Substitutions in a nanobody designed against bacterial thioredoxin

Target, bacterial thioredoxin: MATTAITPENFESEVKQAGKPVLIDFWAPWCGPCRQIAPALEELSDEMDGVTIAKLNTDDHPDLAAEFGIKGIPTMILFKDGKPVSTKVGAQPKSSIKDWLDSETA

Starting nanobody (VHH), numbered sequentially along the chain: EVQLVESGGGLVQPGGSLTLSCAASGFKTSTYRMAWYRQAPGKKRELVAFITLFDRENYMDSVKGRFTISRDNAKNSVYLQMNSLRAEDTAVYYCAARDFVRRVWSWGQGTLVTVSS

Here is the predicted structure of the unmutated complex.
């Protein structure tokens, strides 16, 4: 499955009311390290059925992004039952992201 | 229709306490950023405190440690507990809700707080 774009219009259904854990990658087009992890996130989205992998463009949706309290990008926040449960700041290798998600979604 | 109705304002001595209430209808407060603003005579409206979609609280520096914002989902209401009140806290207090889809704020009519000896 391709990654899902998070917007103000779909945030409630895709994140707060999601039936399984959701990883949100906070990114922007000008962010080089954000582009580095994008292919890994697309691959993980295809490979992992136990988590939804989504992206929030902080340039398009700055007000919504502010609700998450992030300090920089890329930042990945894992949500369970509509609540943030774990955060990784900065670009990470695919295997590191997978291990993190496996450990948090066991 | 989004409506916000403030209550709990009044006259209070310096050092005293008040609890402001904001009853919301037409939306659930748990899905909006909720905030309190205030406007003193002759001054611009200023942010006092907000509570995010994830119940994270933020306060202006001059009220930290004295004011607490909270949300009660069962009553669809937001509160501002104001302790150790000072004359400088005298203002009309407004409840506000952030609509992220329409990118606008909804406002109540305000409740007056007067801190005077």
């Amino acid at each position: 499955m391709a990654t899902t774009a998070i917007t103000p219009e779909n945030f409630e259904s895709e994140v707060k009311q999601a039936g399984k854990p959701v990883l949100i990658d906070f990114w922007a087009p000008w962010c080089g390290p954000c582009r580095q992890i994008a292919p890994a996130l697309e691959e993980l989205s295809d490979e992992m059925d136990g988590v939804t992998i989504a992206k929030l463009n902080t340039d398009d949706h700055p007000d919504l992004a502010a609700e998450f309290g992030i300090k920089g990008i890329p930042t990945m926040i894992l949500f369970k039952d509509g609540k943030p449960v774990s955060t990784k700041v900065g670009a990470q290798p695919k295997s590191s992201i997978k291990d993190w998600l496996d450990s948090e979604t066991a | 229709e989004v409506q916000l109705v403030e209550s709990g304002g009044g006259l209070v001595q310096p050092g005293g306490s008040l609890t402001l209430s904001c009853a919301a209808s037409g939306f659930k407060t748990s899905t909006y950023r909720m905030a309190w603003y205030r406007q003193a005579p002759g001054k611009k409206r200023e942010l006092v405190a907000f509570i995010t979609l994830f119940d994270r609280e933020n306060y202006m520096d001059s009220v930290k440690g004295r004011f607490t914002i909270s949300r009660d989902n069962a009553k669809n209401s937001v509160y501002l507990q104001m302790n150790s009140l000072r004359a400088e806290d005298t203002a009309v207090y407004y409840c506000a809700a952030r609509d992220f889809v329409r990118r606008v704020w909804s406002w109540g009519q305000g409740t007056l707080v007067t801190v005077s000896s």

All structures and binding outcomes described here were predicted by computation, and none was measured.

1. The L53H variant was expected to be a weaker binder than the starting design, which remained the parent sequence. Leu53, in the nanobody's CDR2, had rested against target Phe11 and Glu67 and made backbone hydrogen bonds to Lys16 and Glu67. The variant could not be placed reliably on the target. A polar imidazole was probably a poorer neighbour for Phe11 than an aliphatic side chain.

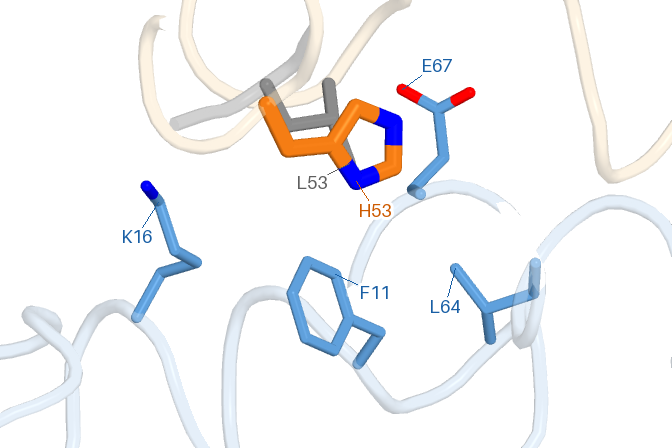
L53H, with the old side chain in gray, the new one in orange, and target Phe11, Lys16, Leu64 and Glu67 in blue. These views use one predicted model apiece and draw its polar contacts as dashes; the discussion ignores those that don't recur across predictions.

2. F54N gave a large predicted loss in binding. In the parent sequence, Phe54 of CDR2 lay against a hydrophobic patch formed by target Phe11, Phe68, Phe79 and Pro84. No dependable binding mode emerged with asparagine, whose polar amide was presumably ill suited to covering this nonpolar surface.

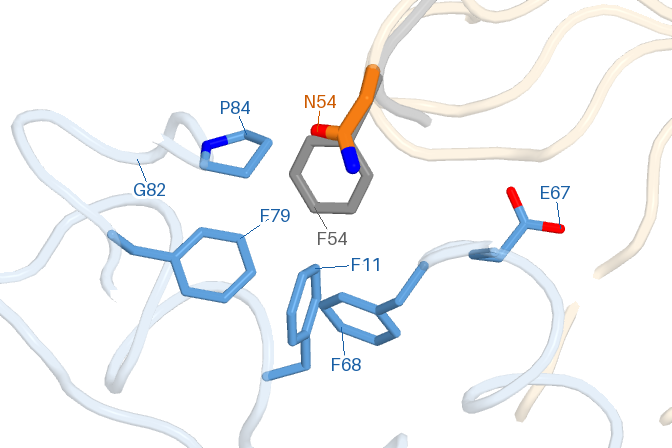
F54N laid onto the parent pose, with target Phe11, Phe68, Phe79 and Pro84.

3. With F54R, predicted binding was much weaker. Arginine offered a long hydrocarbon stem in place of the ring, but its charged tip would probably have been costly to withdraw from water among the target's phenylalanines. The modelled complex was too uncertain to confirm this.

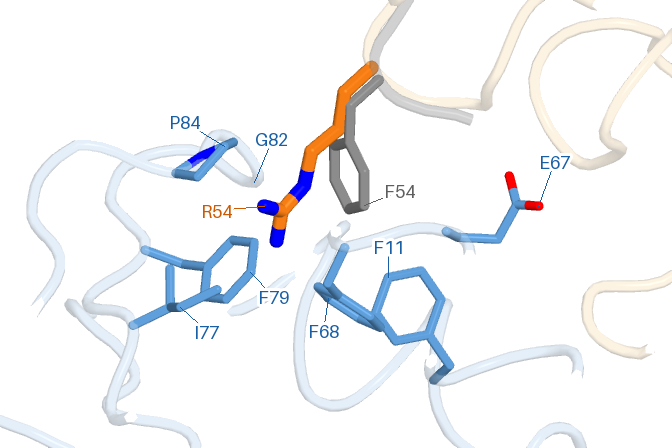
F54R superimposed on the parent pose, beside target Phe11, Phe68, Ile77, Phe79 and Pro84.

4. The R33V variant was expected to be a much weaker binder. Arg33 of CDR1 had lain against target Glu67 and formed a salt bridge with it. Valine had neither the reach nor the charge to do the same, which may explain why the variant found no well-defined position on the target.

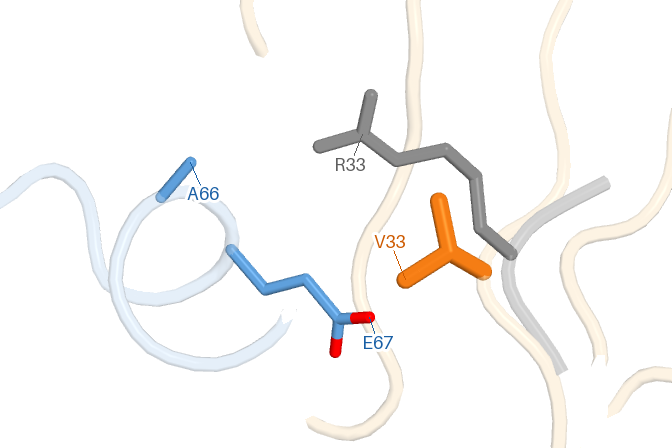
R33V with target Ala66 and Glu67.

5. F54E produced a large predicted loss. The substitution put a carboxylate where the phenyl ring had met the target's hydrophobic patch, and no reliable complex resulted. Together with asparagine and arginine, glutamate suggested that this site disfavored polar side chains whatever their charge.

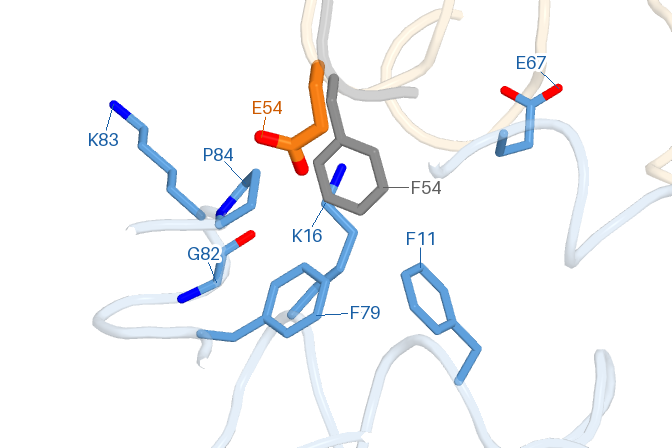
F54E laid onto the parent pose, with target Phe11, Lys16, Phe79 and Pro84.

6. With F54V, predicted binding was much stronger, and this variant became the parent sequence. Val54 kept the contacts with target Phe68 and Pro84 but gave up those with Phe11 and Phe79. Around it, nanobody Thr52 gained a hydrogen bond to the backbone of target Glu67, and nanobody Leu53 and Arg56 came against Phe68. In CDR3, Arg103 lost its hydrogen bond to the backbone of target Asp60. The compact, still hydrophobic valine apparently let the rest of CDR2 settle closer, outweighing what the ring had provided.

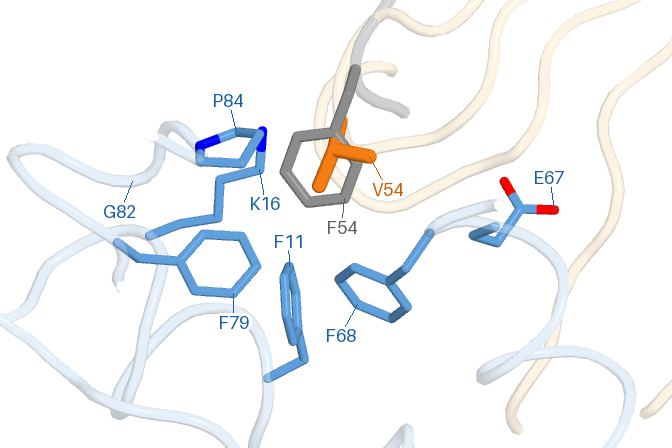
F54V among target Phe11, Glu67, Phe68, Phe79 and Pro84.

7. L53R, made in the new parent sequence, gave a large predicted loss. Leu53 now lay against target Phe68 as well as Phe11 and Glu67, whereas the arginine variant had no trustworthy placement. Any attraction to Glu67 seemed insufficient to pay for a charge between the aromatic rings, in keeping with the result for histidine.

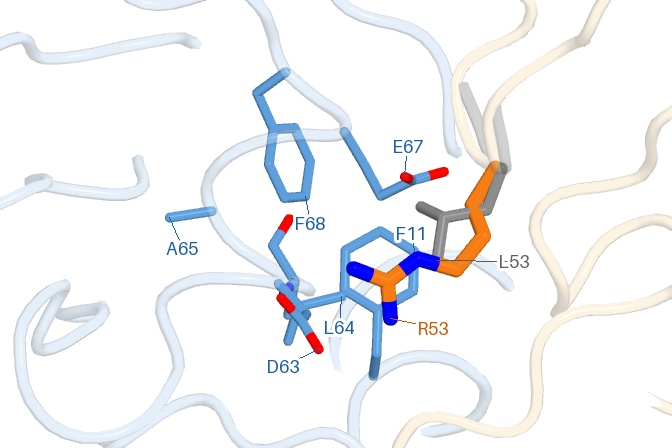
L53R superimposed on the parent pose, with target Phe11, Leu64, Glu67 and Phe68.

8. The V54L variant was expected to be a much weaker binder. Leu54 touched target Phe68 but no longer Pro84. The contacts that nanobody Thr52, Leu53 and Arg56 had gained with valine disappeared, and the hydrogen bond from Arg103 to target Asp60 returned. Hydrophobicity alone thus appeared insufficient: leucine, like phenylalanine, was probably too long to allow the closer fit of CDR2.

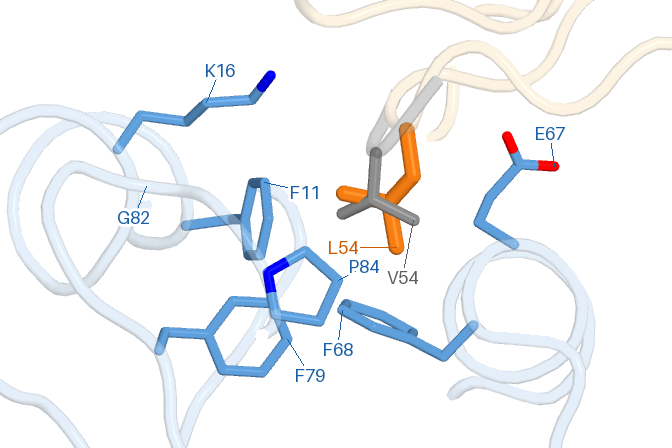
V54L with target Phe11, Glu67, Phe68, Phe79 and Pro84.

9. For V101W, predicted binding was much weaker. Val101 of CDR3 had sat against Pro8 and Glu9 in a target loop. The bulky indole may not have fitted there without displacing CDR3, although the variant's position was too uncertain to establish a clash.

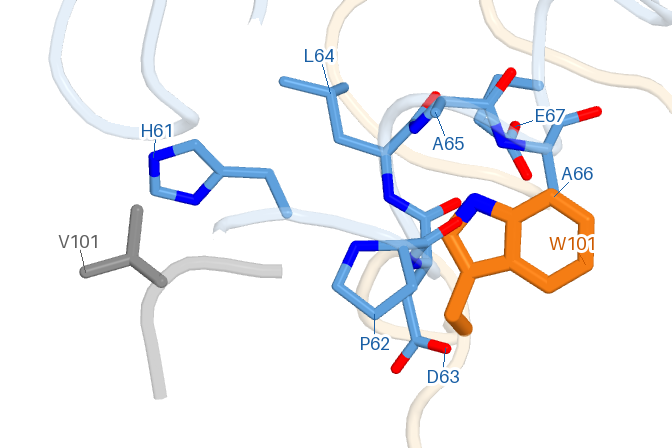
V101W laid onto the parent pose, with target His61, Pro62, Asp63, Leu64 and Glu67.

10. T52Y led to a large predicted loss. Thr52 of CDR2 had both touched target Glu67 and hydrogen-bonded to its backbone, and no convincing complex was obtained with tyrosine. Both residues carry a hydroxyl, but tyrosine holds it at the far end of a ring, probably too far out for so close an approach to the helix.

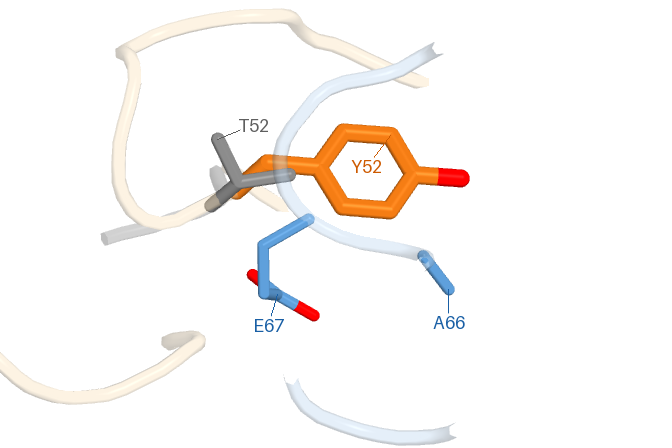
T52Y beside target Ala66 and Glu67.

11. The R33Q variant was expected to be a much weaker binder. Glutamine retained much of arginine's length and could donate hydrogen bonds, but it could not form the salt bridge with target Glu67, and the binding mode was unresolved. This pointed to the positive charge as an important part of what Arg33 supplied.

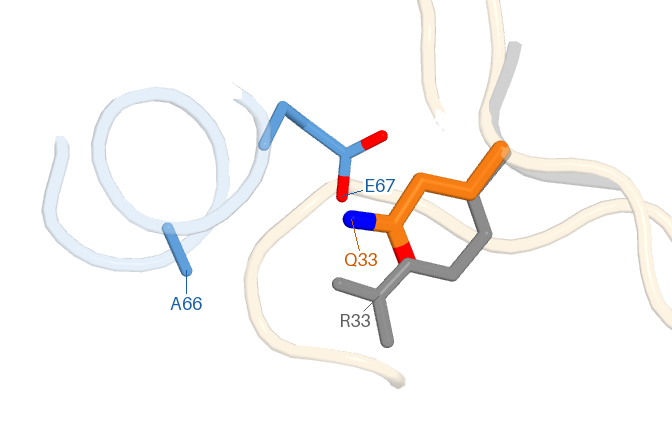
R33Q superimposed on the parent pose, with target Ala66 and Glu67.

12. With F100H, predicted binding was weaker. Phe100 of CDR3 had spanned target Pro8, Asp63, Leu64 and Glu67. His100 stayed against both acidic residues and added a hydrogen bond to Glu67, but lost Pro8 and Leu64. Elsewhere, nanobody Leu53 parted from target Phe68, and nanobody Arg71 came near the like-charged target Lys16. The new hydrogen bond apparently did not make up for the lost nonpolar packing and possible repulsion.

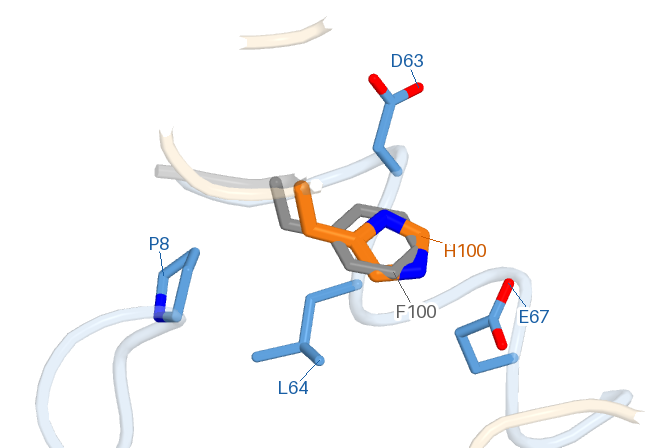
F100H with target Pro8, Asp63, Leu64 and Glu67.

13. R56M left predicted binding about the same and was not carried forward. Met56 lay against target Phe68 and Gly69, just as arginine had. This CDR2 position seemed to contribute through the packing of a long, flexible side chain, with little need for a charge.

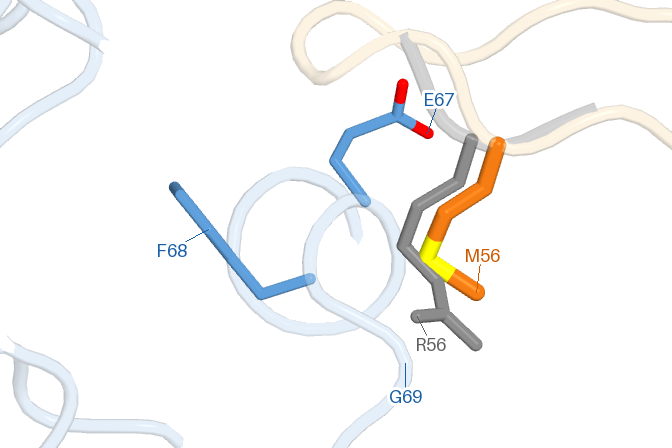
R56M beside target Glu67, Phe68 and Gly69.

14. F100N gave a large predicted loss. Asparagine removed the ring that had covered target Pro8 and Leu64, and the nanobody could no longer be positioned with confidence. The order of phenylalanine, then histidine, then asparagine suggested that this site rewarded a broad nonpolar face.

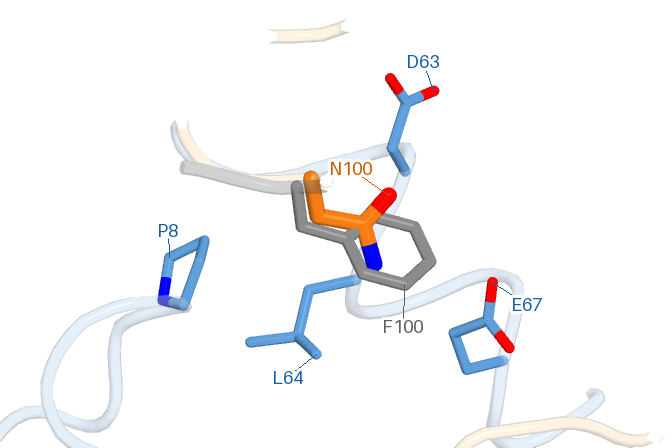
F100N among target Pro8, Asp63, Leu64 and Glu67.

15. The R98Y variant was expected to be a stronger binder and became the parent sequence, with Val54 retained. Arg98 of CDR3 had formed a salt bridge with Asp63 on the target helix, whereas Tyr98 both hydrogen-bonded to that residue and packed against it. Salt bridges open to water often contribute little, so a more rigid side chain that kept a polar link while adding packing was plausibly the better partner.

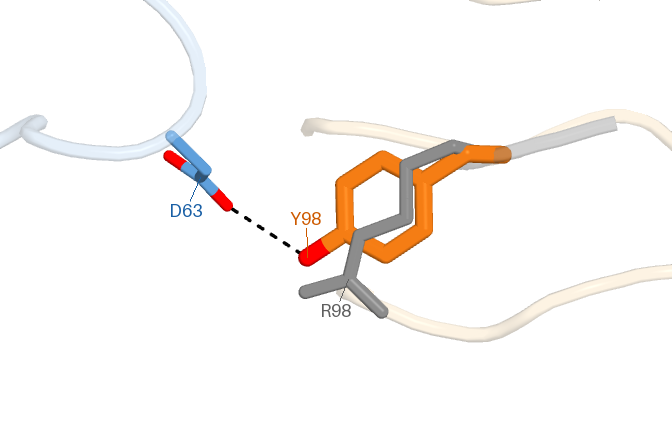
R98Y with target Asp63.

16. With R103Y, predicted binding was much weaker than for the new parent sequence. At this CDR3 position, arginine and tyrosine alike only grazed target Asp60, His61 and Asp63, so the contacts did not explain the result. Loss of a longer-range attraction to the aspartates was one possibility.

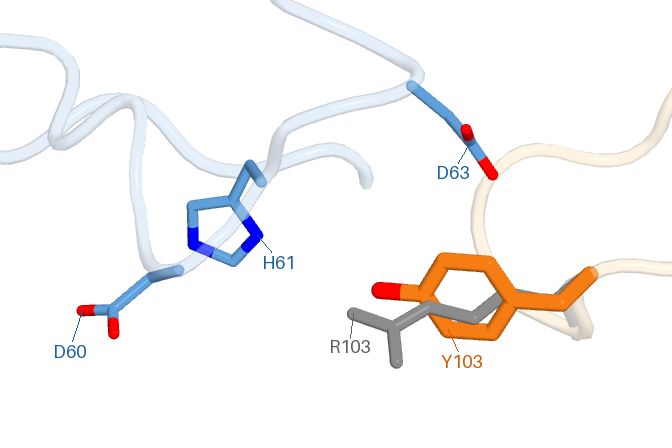
R103Y near target Asp60, His61 and Asp63.

17. R33F resulted in a large predicted loss. A phenyl ring supplied bulk but nothing to pair with the carboxylate of target Glu67, and the complex was poorly defined. Small, polar and aromatic replacements had now all fared alike, strengthening the inference that the salt bridge mattered here.

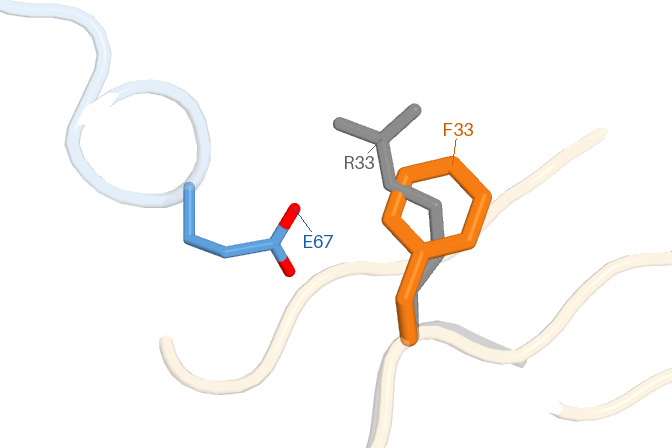
R33F laid onto the parent pose, with target Glu67.

18. For T31S, predicted binding was essentially unchanged, and the parent sequence was kept. Thr31 of CDR1 had leaned on target Glu12, whereas Ser31 hydrogen-bonded to it. Giving up a methyl group and its packing for a polar contact appeared to be an even exchange.

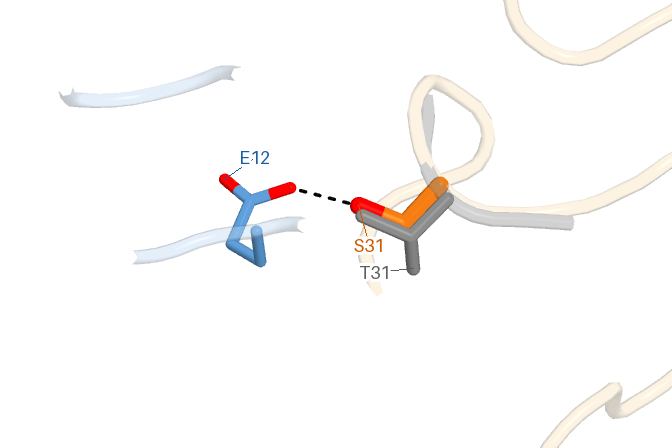
T31S beside target Glu12.

19. T52Y, this time in the parent sequence carrying Tyr98, was expected to yield a much weaker binder. Tyr52 still touched target Glu67 but lost the hydrogen bond to its backbone, and nanobody Arg56 formed one there instead. That replacement apparently did not compensate, consistent with a preference for the short threonine in both backgrounds.

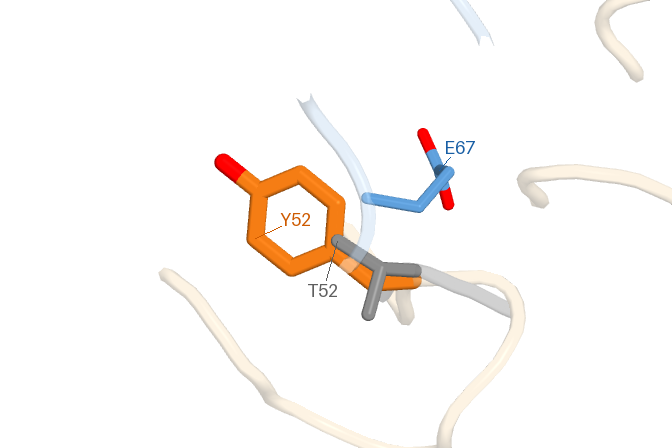
T52Y with target Glu67.

The highest-ranked design carried F54V and R98Y. It was expected to be a much stronger binder than the starting nanobody, although its interface was modelled with only moderate confidence.

Final nanobody sequence: EVQLVESGGGLVQPGGSLTLSCAASGFKTSTYRMAWYRQAPGKKRELVAFITLVDRENYMDSVKGRFTISRDNAKNSVYLQMNSLRAEDTAVYYCAAYDFVRRVWSWGQGTLVTVSS

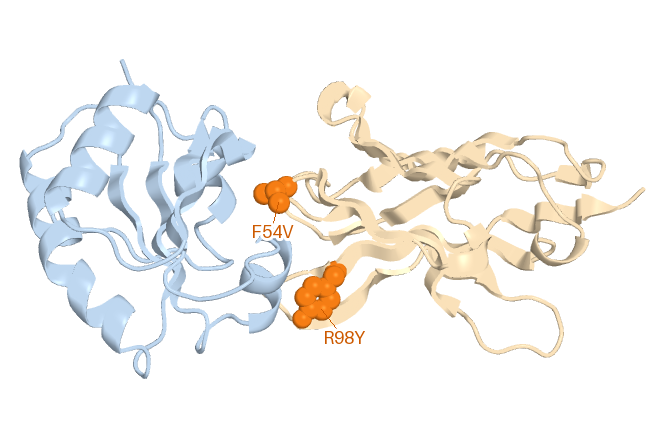
The whole final complex, with thioredoxin in pale blue, the nanobody in pale orange, and the substituted Val54 and Tyr98 side chains as orange spheres.

Overall, the predictions favored a binder gathered around the target helix bearing Asp63, Leu64, Glu67 and Phe68. Target Glu67 was the hub, best served by the positive charge of nanobody Arg33 and by the short Thr52 bonded to its backbone. Beside it, the target's hydrophobic patch favored leucine at nanobody position 53, against Phe11 and Phe68, and a compact valine at position 54, against Phe68 and Pro84.

In CDR3, the predictions favored a nonpolar aromatic ring at position 100 over target Pro8 and Leu64, a small hydrophobic residue at 101, and a tyrosine at 98 that could both touch and hydrogen-bond to target Asp63. Arginine was preferred to tyrosine at 103 despite its marginal contacts, while nanobody positions 31 and 56 each tolerated the one similarly sized replacement tried. The changes to avoid, on these predictions, were neutral residues at 33, polar or charged ones at 53 and 54, polar ones at 100, and added bulk beyond threonine at 52 or valine at 54 and 101.